Researcher: The surface this antibody Fv covers is a mostly helical face of a DUF4242 domain-containing protein, with hydrophobic side chains bordered by polar and charged ones.

The target sequence is: MPHVLAKLKNVPLETIKAILEKDKAFHASQGMYLEYLWQNADDENEVQFLFKIDNLDKTKALIHKLHTDALVQDLNANLPEMTYLK

The starting design is: VH: EVQLVESGGGLVKPGGSLKLSCAASGFTLRGFWNSWVRQSPEKRLEWVAEVLPDRDYKYYPDTLTGRFTISRDNAKNTLYLEMTSLRSEDTAMYYCASIIQGVEYWGQGTLVTVSA VL: DIVMTQSPSSLAVSVGEKVTMSCRSSQSLFNVFSLINSLAWFQQKPGQSPKMLIYWGSNRASGVPDRFTGSGSGTDFTLTISSVQAEDLAVYYCKQNLASYTFGGGTKLEIK

Predicted structure:
Amino acid sequence: MPHVLAKLKNVPLETIKAILEKDKAFHASQGMYLEYLWQNADDENEVQFLFKIDNLDKTKALIHKLHTDALVQDLNANLPEMTYLK
Amino acid sequence: EVQLVESGGGLVKPGGSLKLSCAASGFTLRGFWNSWVRQSPEKRLEWVAEVLPDRDYKYYPDTLTGRFTISRDNAKNTLYLEMTSLRSEDTAMYYCASIIQGVEYWGQGTLVTVSA
Amino acid sequence: DIVMTQSPSSLAVSVGEKVTMSCRSSQSLFNVFSLINSLAWFQQKPGQSPKMLIYWGSNRASGVPDRFTGSGSGTDFTLTISSVQAEDLAVYYCKQNLASYTFGGGTKLEIK
């Protein structure tokens, strides 16, 4: 079962938790299901979150589109680093 | 400046096939999102196909699965929509569209009429 | 699919009046991966193809007059025309650009 791990720095846990709760329906519609959300034990402003995903290629394409949209708007957008797992 | 020009529309019988073309100028299609969107006689707009930059990933609505194929010829800077097993509900104005740094550009459209 | 609902379906106003129209999505169009509201507004004048007015919820496309303002976030978006001109006669569509692009049903603006 493929997964994707997102690592996001320079954000409080509670901010990301709130966003992920609002994003849940969208993620599910795209075959992405949040399984875990962690805060780095040595850095309160780094979080990691793991999705189970239905389709690796579809998720890669979606994330590429969304990240590109953000970077066109703001070259310094604070976007998660993605690690795809199979 | 950015231009998209569709061609290849026409009258076709149910079950027939048609291939639409979209010639782009003022930018290179490969670097951007390219799509086809149709507008029914009732003026409803519906996205029908997309190809992503670089990777040639292609996406379609579930309702059109297996009948429509988007492709891009980078040497000719031209986007295509190949339509097969056409039905009367496919009658629409077909537009080519590209998203360039958040801004979406549309062509003038080419009319496809499917009738007996 | 993300359902886009526009209201009203039509309205008629006089030149110089202020117009607002709404677009509501079945899901938030802002998310952690895009950091923008993936909502666009299009204008389609009679006999013409749609033209983008607003992208990312509130950014005016090049050449769009200042009287057009997009606002809102998440699921609720508004297009405002501060002082309607005769050339604003059109159907206005919203579109989500988040995934599997969908359009609202349109708002027809008529000039009295």

Modeller: All the structures and binding effects here are predictions from modelled interfaces, not measurements. HC and LC mark the binder's heavy and light chains, and numbering runs sequentially along each chain. Each variant is compared with the template, meaning the best design so far.

Researcher: LC S34, in CDR-L1, rests against target L66. Is LC S34→I predicted to be tolerated without loss of affinity?

Modeller: Yes, and predicted affinity even improves, so this becomes the template. Isoleucine keeps target L66 and reaches L79. The pose also shifts: HC W33 moves from target K65 and T68 to V72, HC L52 leaves target A61, and HC E50 forms a salt bridge with target K65, though it also nears the like-charged D69. A branched side chain probably fits well between the leucines, but its effect can't be separated from the shift.

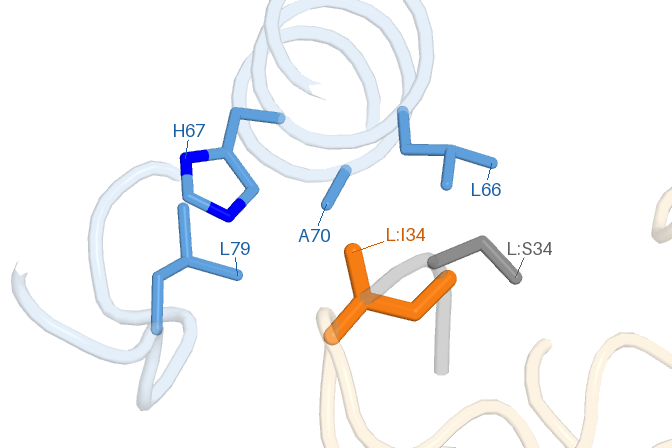
LC S34→I beside target L66, H67, A70 and L79, with the old side chain gray, the new one orange and target residues blue. Throughout, dashed lines are the polar contacts of just the one model drawn; a bond that most other predictions lack is treated as absent in the text.

Researcher: LC W56, in CDR-L2, now lies across target A70, Q73, D74 and A77. Should I expect LC W56→G to bind better or worse than the template?

Modeller: Worse; predicted binding drops. Glycine makes no lasting contact. LC N31 picks up target F26, but the hydrogen bonds from HC D54 to target H64 and from LC Y101 to target K65 disappear. The broad tryptophan ring probably supports this side of the interface, and glycine leaves nothing in its place.

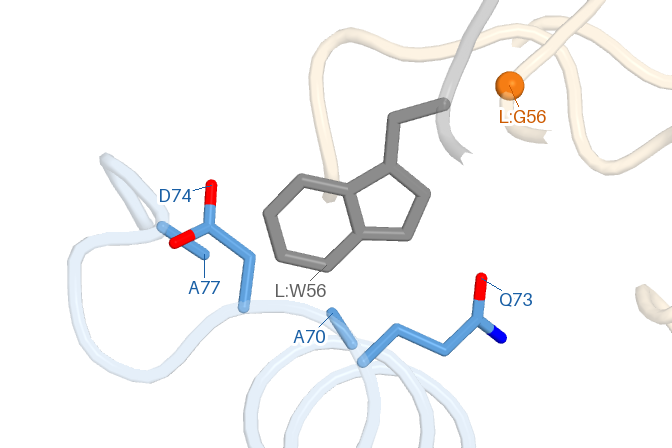
LC W56→G with target A70, Q73, D74 and A77.

Researcher: LC A99, in CDR-L3, has no consistent hold on the target in the template. Tell me whether LC A99→L leaves modelled binding better or worse.

Modeller: Better, in the prediction, and the replacement is carried forward. Leucine settles against target F26. The likely reason is that a longer nonpolar side chain spans a gap that alanine leaves open and shields the aromatic ring from water.

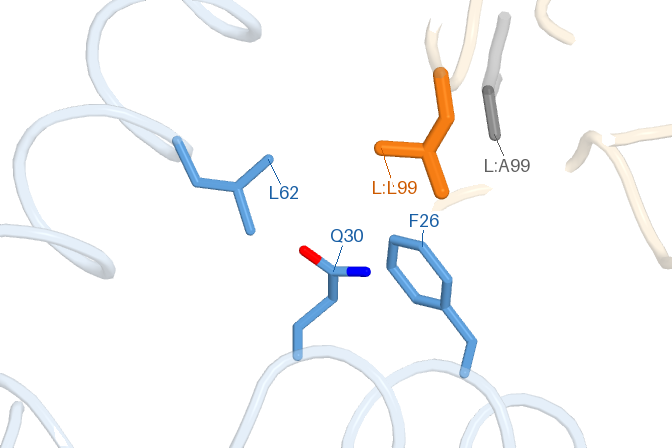
LC A99→L with target F26, Q30 and L62.

Researcher: LC Y101, also in CDR-L3, hydrogen-bonds to target K65 and D69. Does LC Y101→F help or hurt?

Modeller: Neither, as modelled, so the template stays. Without the hydroxyl, the ring only grazes those residues. Hydrogen bonds to charged groups compete with water, which may explain why these bring little net benefit.

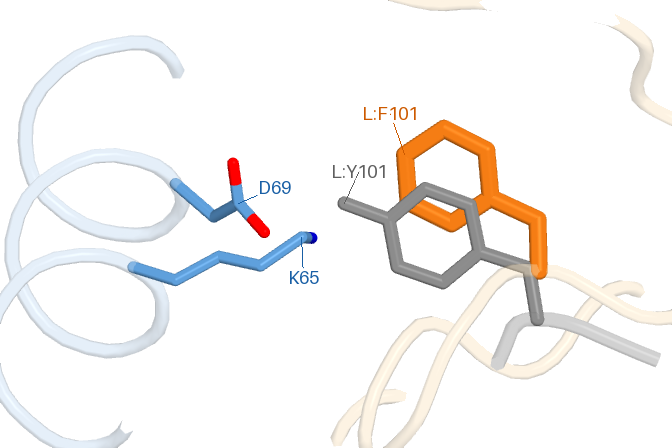
LC Y101→F with target K65 and D69.

Researcher: HC L52, in CDR-H2, sits against target K65 and T68. Does the HC L52→I variant outperform the template?

Modeller: No, it is predicted to underperform. Isoleucine retains target T68 but loses K65. The two side chains are the same size, yet isoleucine branches nearer the backbone, and that shape may keep it from lying along the lysine's hydrocarbon stem.

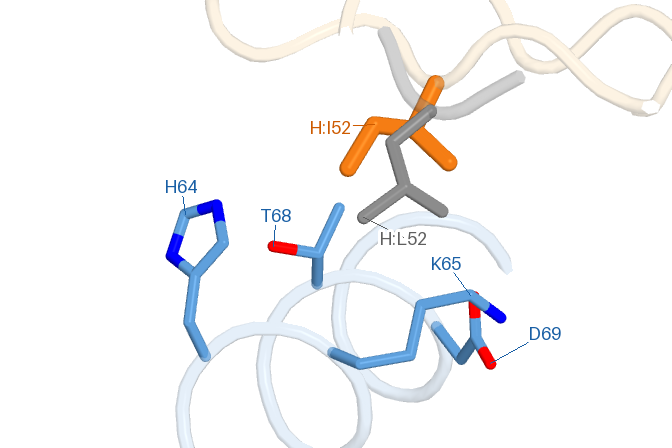
HC L52→I with target H64, K65, T68 and D69.

Researcher: In the same loop, HC D54 touches target H64 and hydrogen-bonds to it. Tell me whether the HC D54→N variant gains or loses predicted affinity.

Modeller: Neither; computed affinity is about unchanged, and aspartate stays. Asparagine has a similar shape without the charge, and it doesn't maintain contact with the target. That suggests the link to target H64 contributes little.

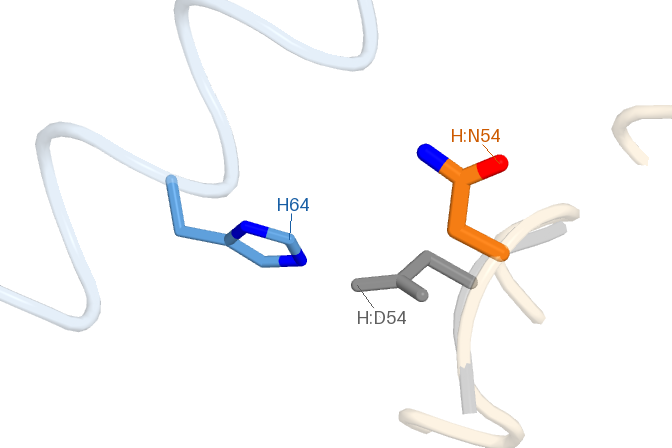
HC D54→N with target H64.

Researcher: LC F33, in CDR-L1, is surrounded by target H27, M32, F51, I63, L66 and M82, and its backbone hydrogen-bonds to target H67. Is LC F33→Y tolerated?

Modeller: No, predicted affinity falls sharply. The variant has no reliable modelled placement, so I can't describe new contacts. Phenylalanine occupies a largely hydrophobic pocket, where an added hydroxyl would need both room and a hydrogen-bonding partner. It probably lacks one or both.

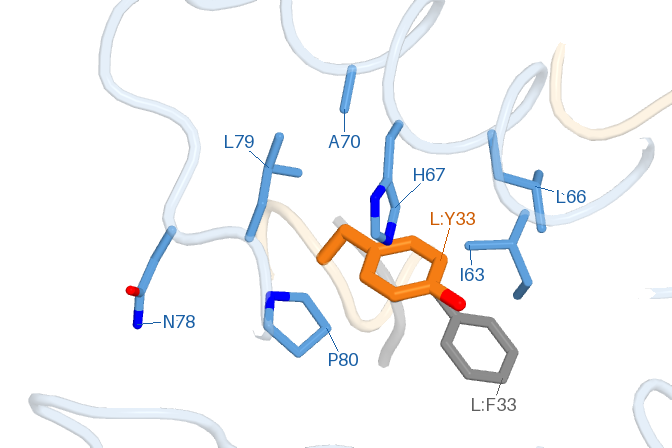
LC F33→Y with target I63, L66, H67, A70, N78, L79 and P80.

Researcher: Next door, LC I34 contacts target L66 and L79. If I order LC I34→L, should I expect better or worse binding than from the template?

Modeller: Much worse, by the prediction. Leucine keeps target L66 but trades L79 for H67. Since size and hydrophobicity hardly change, shape is the likely cause. Isoleucine branches at the beta carbon, right beside the backbone, whereas leucine carries its bulk farther out, where it seems to fit poorly.

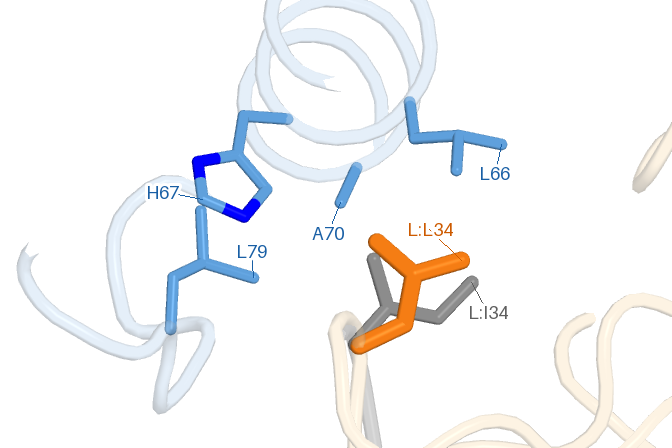
LC I34→L with target L66, H67, A70 and L79.

Researcher: LC Y55, a framework residue just before CDR-L2, leans on target Q73. Does LC Y55→M leave binding better or worse?

Modeller: Worse, as computed. Methionine loses hold of the target. The backbone hydrogen bond from HC G102 to target Q73 goes too, as does the packing of HC D54 against target H64. The flat, rigid ring may position the glutamine for its other partners in a way that a flexible side chain can't.

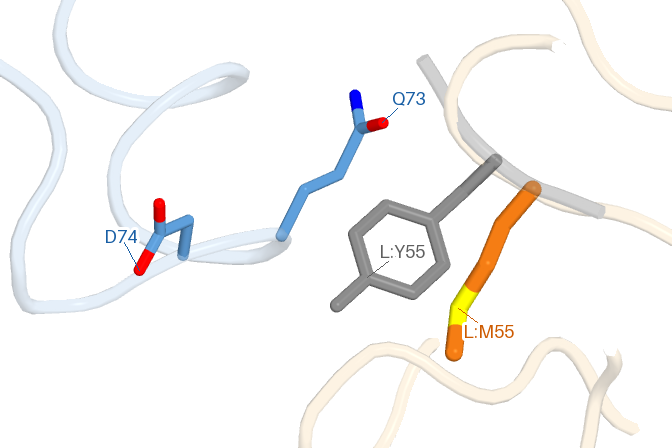
LC Y55→M with target Q73 and D74.

Researcher: The template still has LC I34 against target L66 and L79. Does LC I34→T help or hurt?

Modeller: It helps predicted binding, and this is the new template. Threonine touches the same leucines, while LC V32 loses its backbone hydrogen bond to target D23, so the contacts alone don't explain the gain. Threonine is beta-branched like isoleucine, but smaller and more polar. I infer that a compact branched shape matters more here than hydrophobicity.

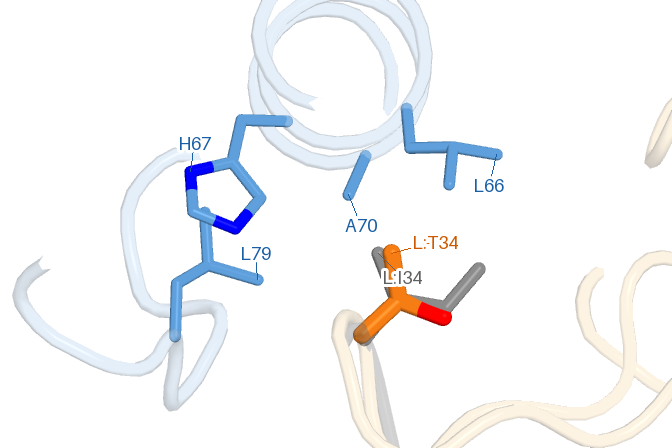
LC I34→T with target L66, H67, A70 and L79.

Researcher: HC F32, in CDR-H1, doesn't regularly meet the target. Does the HC F32→Y variant outperform the template?

Modeller: No, they are predicted to perform alike, and phenylalanine stays. Tyrosine doesn't engage the target either. The same chemical change that is so costly at LC F33 probably passes unnoticed here because the hydroxyl has no target pocket to fit into.

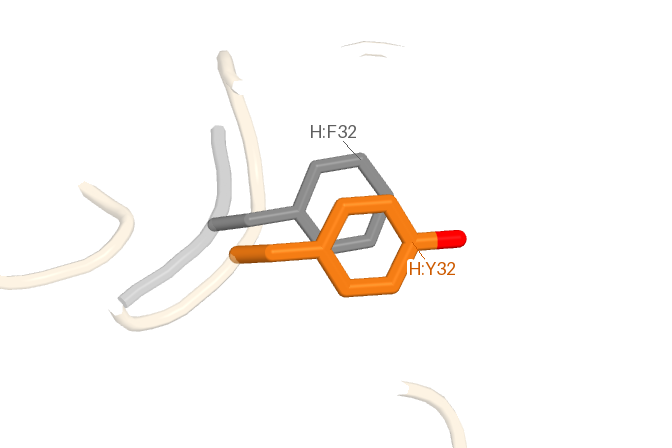
Close-up of HC F32→Y, with no target residue near enough to draw.

Researcher: HC R30, in that same loop, also stands clear of the target. Does HC R30→S gain or lose affinity?

Modeller: Neither; predicted affinity holds about level, and the template is unchanged. Serine stays out of contact too, although HC L52 picks up target K65. The arginine's length and charge are probably too far from the target to matter much.

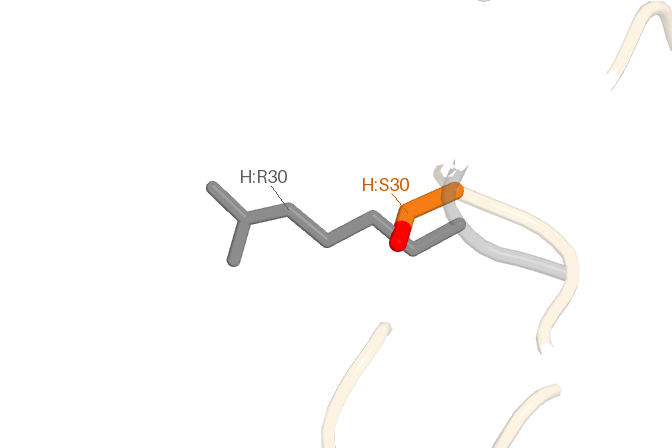
Close-up of HC R30→S, with no target residue near enough to draw.

Researcher: HC Q101, in CDR-H3, touches target V72 in the starting design but has no persistent partner in the template. Is HC Q101→R tolerated?

Modeller: Yes, with modelled affinity about unchanged, so it isn't adopted. Arginine finds no partner either. A new positive charge presumably offers little unless it comes close to an acidic group on the target.

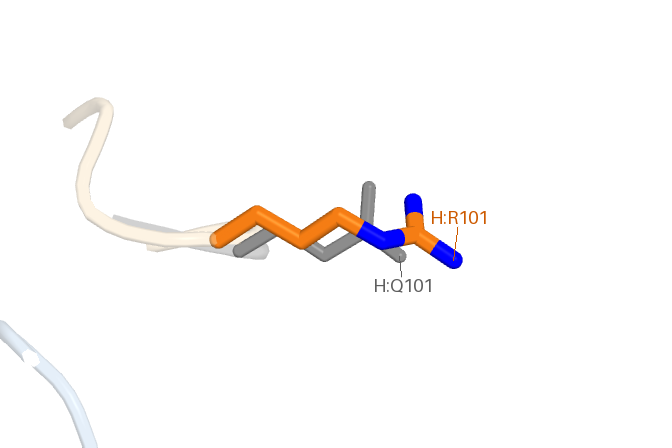
Close-up of HC Q101→R, with no target residue near enough to draw.

Researcher: LC T34 sits against target L66 and L79. I'm deciding whether to order LC T34→F. Is it expected to bind better or worse than the template?

Modeller: Worse; predicted binding drops steeply. Phenylalanine keeps both leucines and adds target A70, and HC L52 gains target K65. However, LC F33 loses its backbone hydrogen bond to target H67. The large ring probably crowds the site and disturbs its neighbour's seating, so touching more of the target doesn't ensure a better fit.

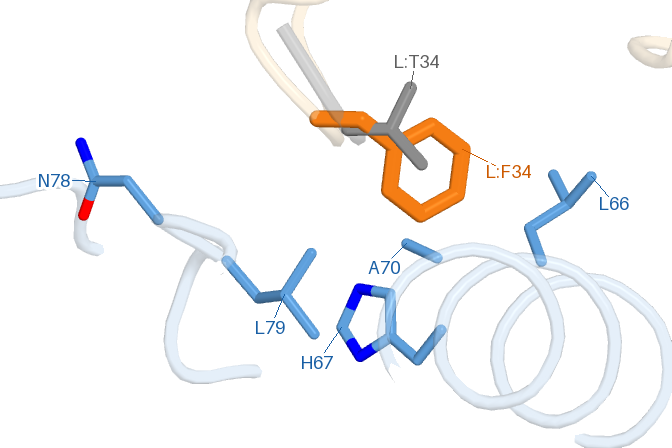
LC T34→F with target L66, H67, A70, N78 and L79.

Researcher: HC Y57, in CDR-H2, rests against target H64. Tell me whether HC Y57→F leaves binding better or worse.

Modeller: Neither; predicted binding looks about equal, and tyrosine stays. Phenylalanine meets the same histidine, which suggests that the ring makes the contact and the hydroxyl is dispensable.

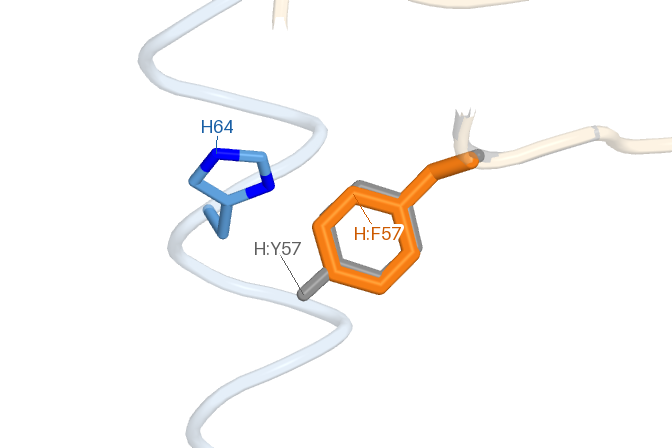
HC Y57→F with target H64.

Researcher: LC L99 lies against target F26. Does LC L99→Q help or hurt?

Modeller: It hurts, in the prediction. Glutamine loses target F26, and CDR-L1 changes too: LC F33 lets go of target H27 and L66, while target I16 passes from LC V32 to LC L35. HC L52 gains target K65. Glutamine is long enough, but its polar amide is probably a poor match for the ring. Together with the alanine comparison, this suggests the position needs both reach and nonpolar character.

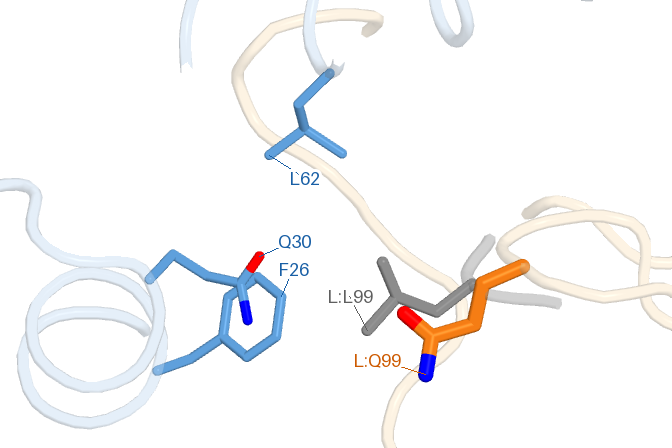
LC L99→Q with target F26, Q30 and L62.

Researcher: LC N97, in CDR-L3, only brushes target D69. Does the LC N97→S variant outperform the template?

Modeller: No, their predicted binding is alike, so asparagine stays. Serine is just as marginal against target D69. LC V32 regains its backbone hydrogen bond to target D23 without an evident benefit. Either small polar side chain seems adequate here.

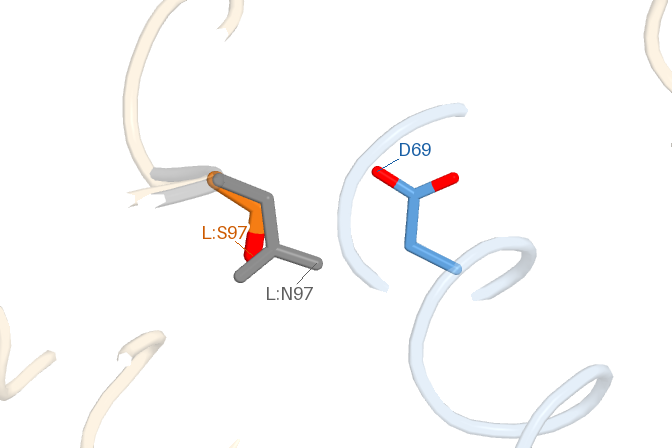
LC N97→S with target D69.

Researcher: Which design comes out best overall?

Modeller: The one carrying LC S34→T, reached by way of isoleucine, and LC A99→L, with HC unchanged. It is predicted to bind far better than the starting design, and its interface is modelled with confidence.

Its sequence is: VH: EVQLVESGGGLVKPGGSLKLSCAASGFTLRGFWNSWVRQSPEKRLEWVAEVLPDRDYKYYPDTLTGRFTISRDNAKNTLYLEMTSLRSEDTAMYYCASIIQGVEYWGQGTLVTVSA VL: DIVMTQSPSSLAVSVGEKVTMSCRSSQSLFNVFTLINSLAWFQQKPGQSPKMLIYWGSNRASGVPDRFTGSGSGTDFTLTISSVQAEDLAVYYCKQNLLSYTFGGGTKLEIK

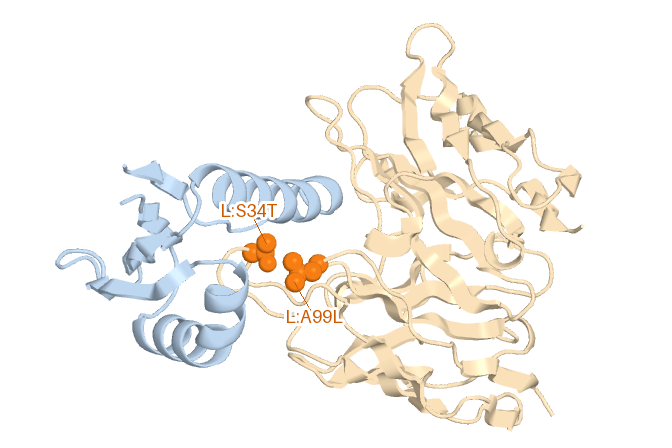
The whole final complex, with the target pale blue, the binder pale orange and side chains that differ from the start as orange spheres.

Researcher: What does this target want from a binder?

Modeller: The predictions favor a closely fitted, largely nonpolar CDR-L1. Phenylalanine at LC 33 fills the pocket lined by target M32, F51, I63, L66 and M82. A compact beta-branched residue at LC 34, with threonine the best of those tried, meets target L66 and L79. Beside them, LC V32 covers target I16, I19, L20 and F49, though no variant tests it.

Around that core, they favor leucine at LC 99 against target F26, the aromatic LC Y55 and W56 around target Q73, and leucine at HC 52 beside target K65 and T68. The side-chain hydrogen bonds of HC D54 and LC Y101 appear to matter less, and the changes at HC 30, 32, 57 and 101 and LC 97 make little predicted difference.

Above all, the predictions argue against a hydroxyl on the LC 33 ring and against leucine or phenylalanine at LC 34. They also disfavor glutamine at LC 99, isoleucine at HC 52, and removing the ring at LC 55 or 56.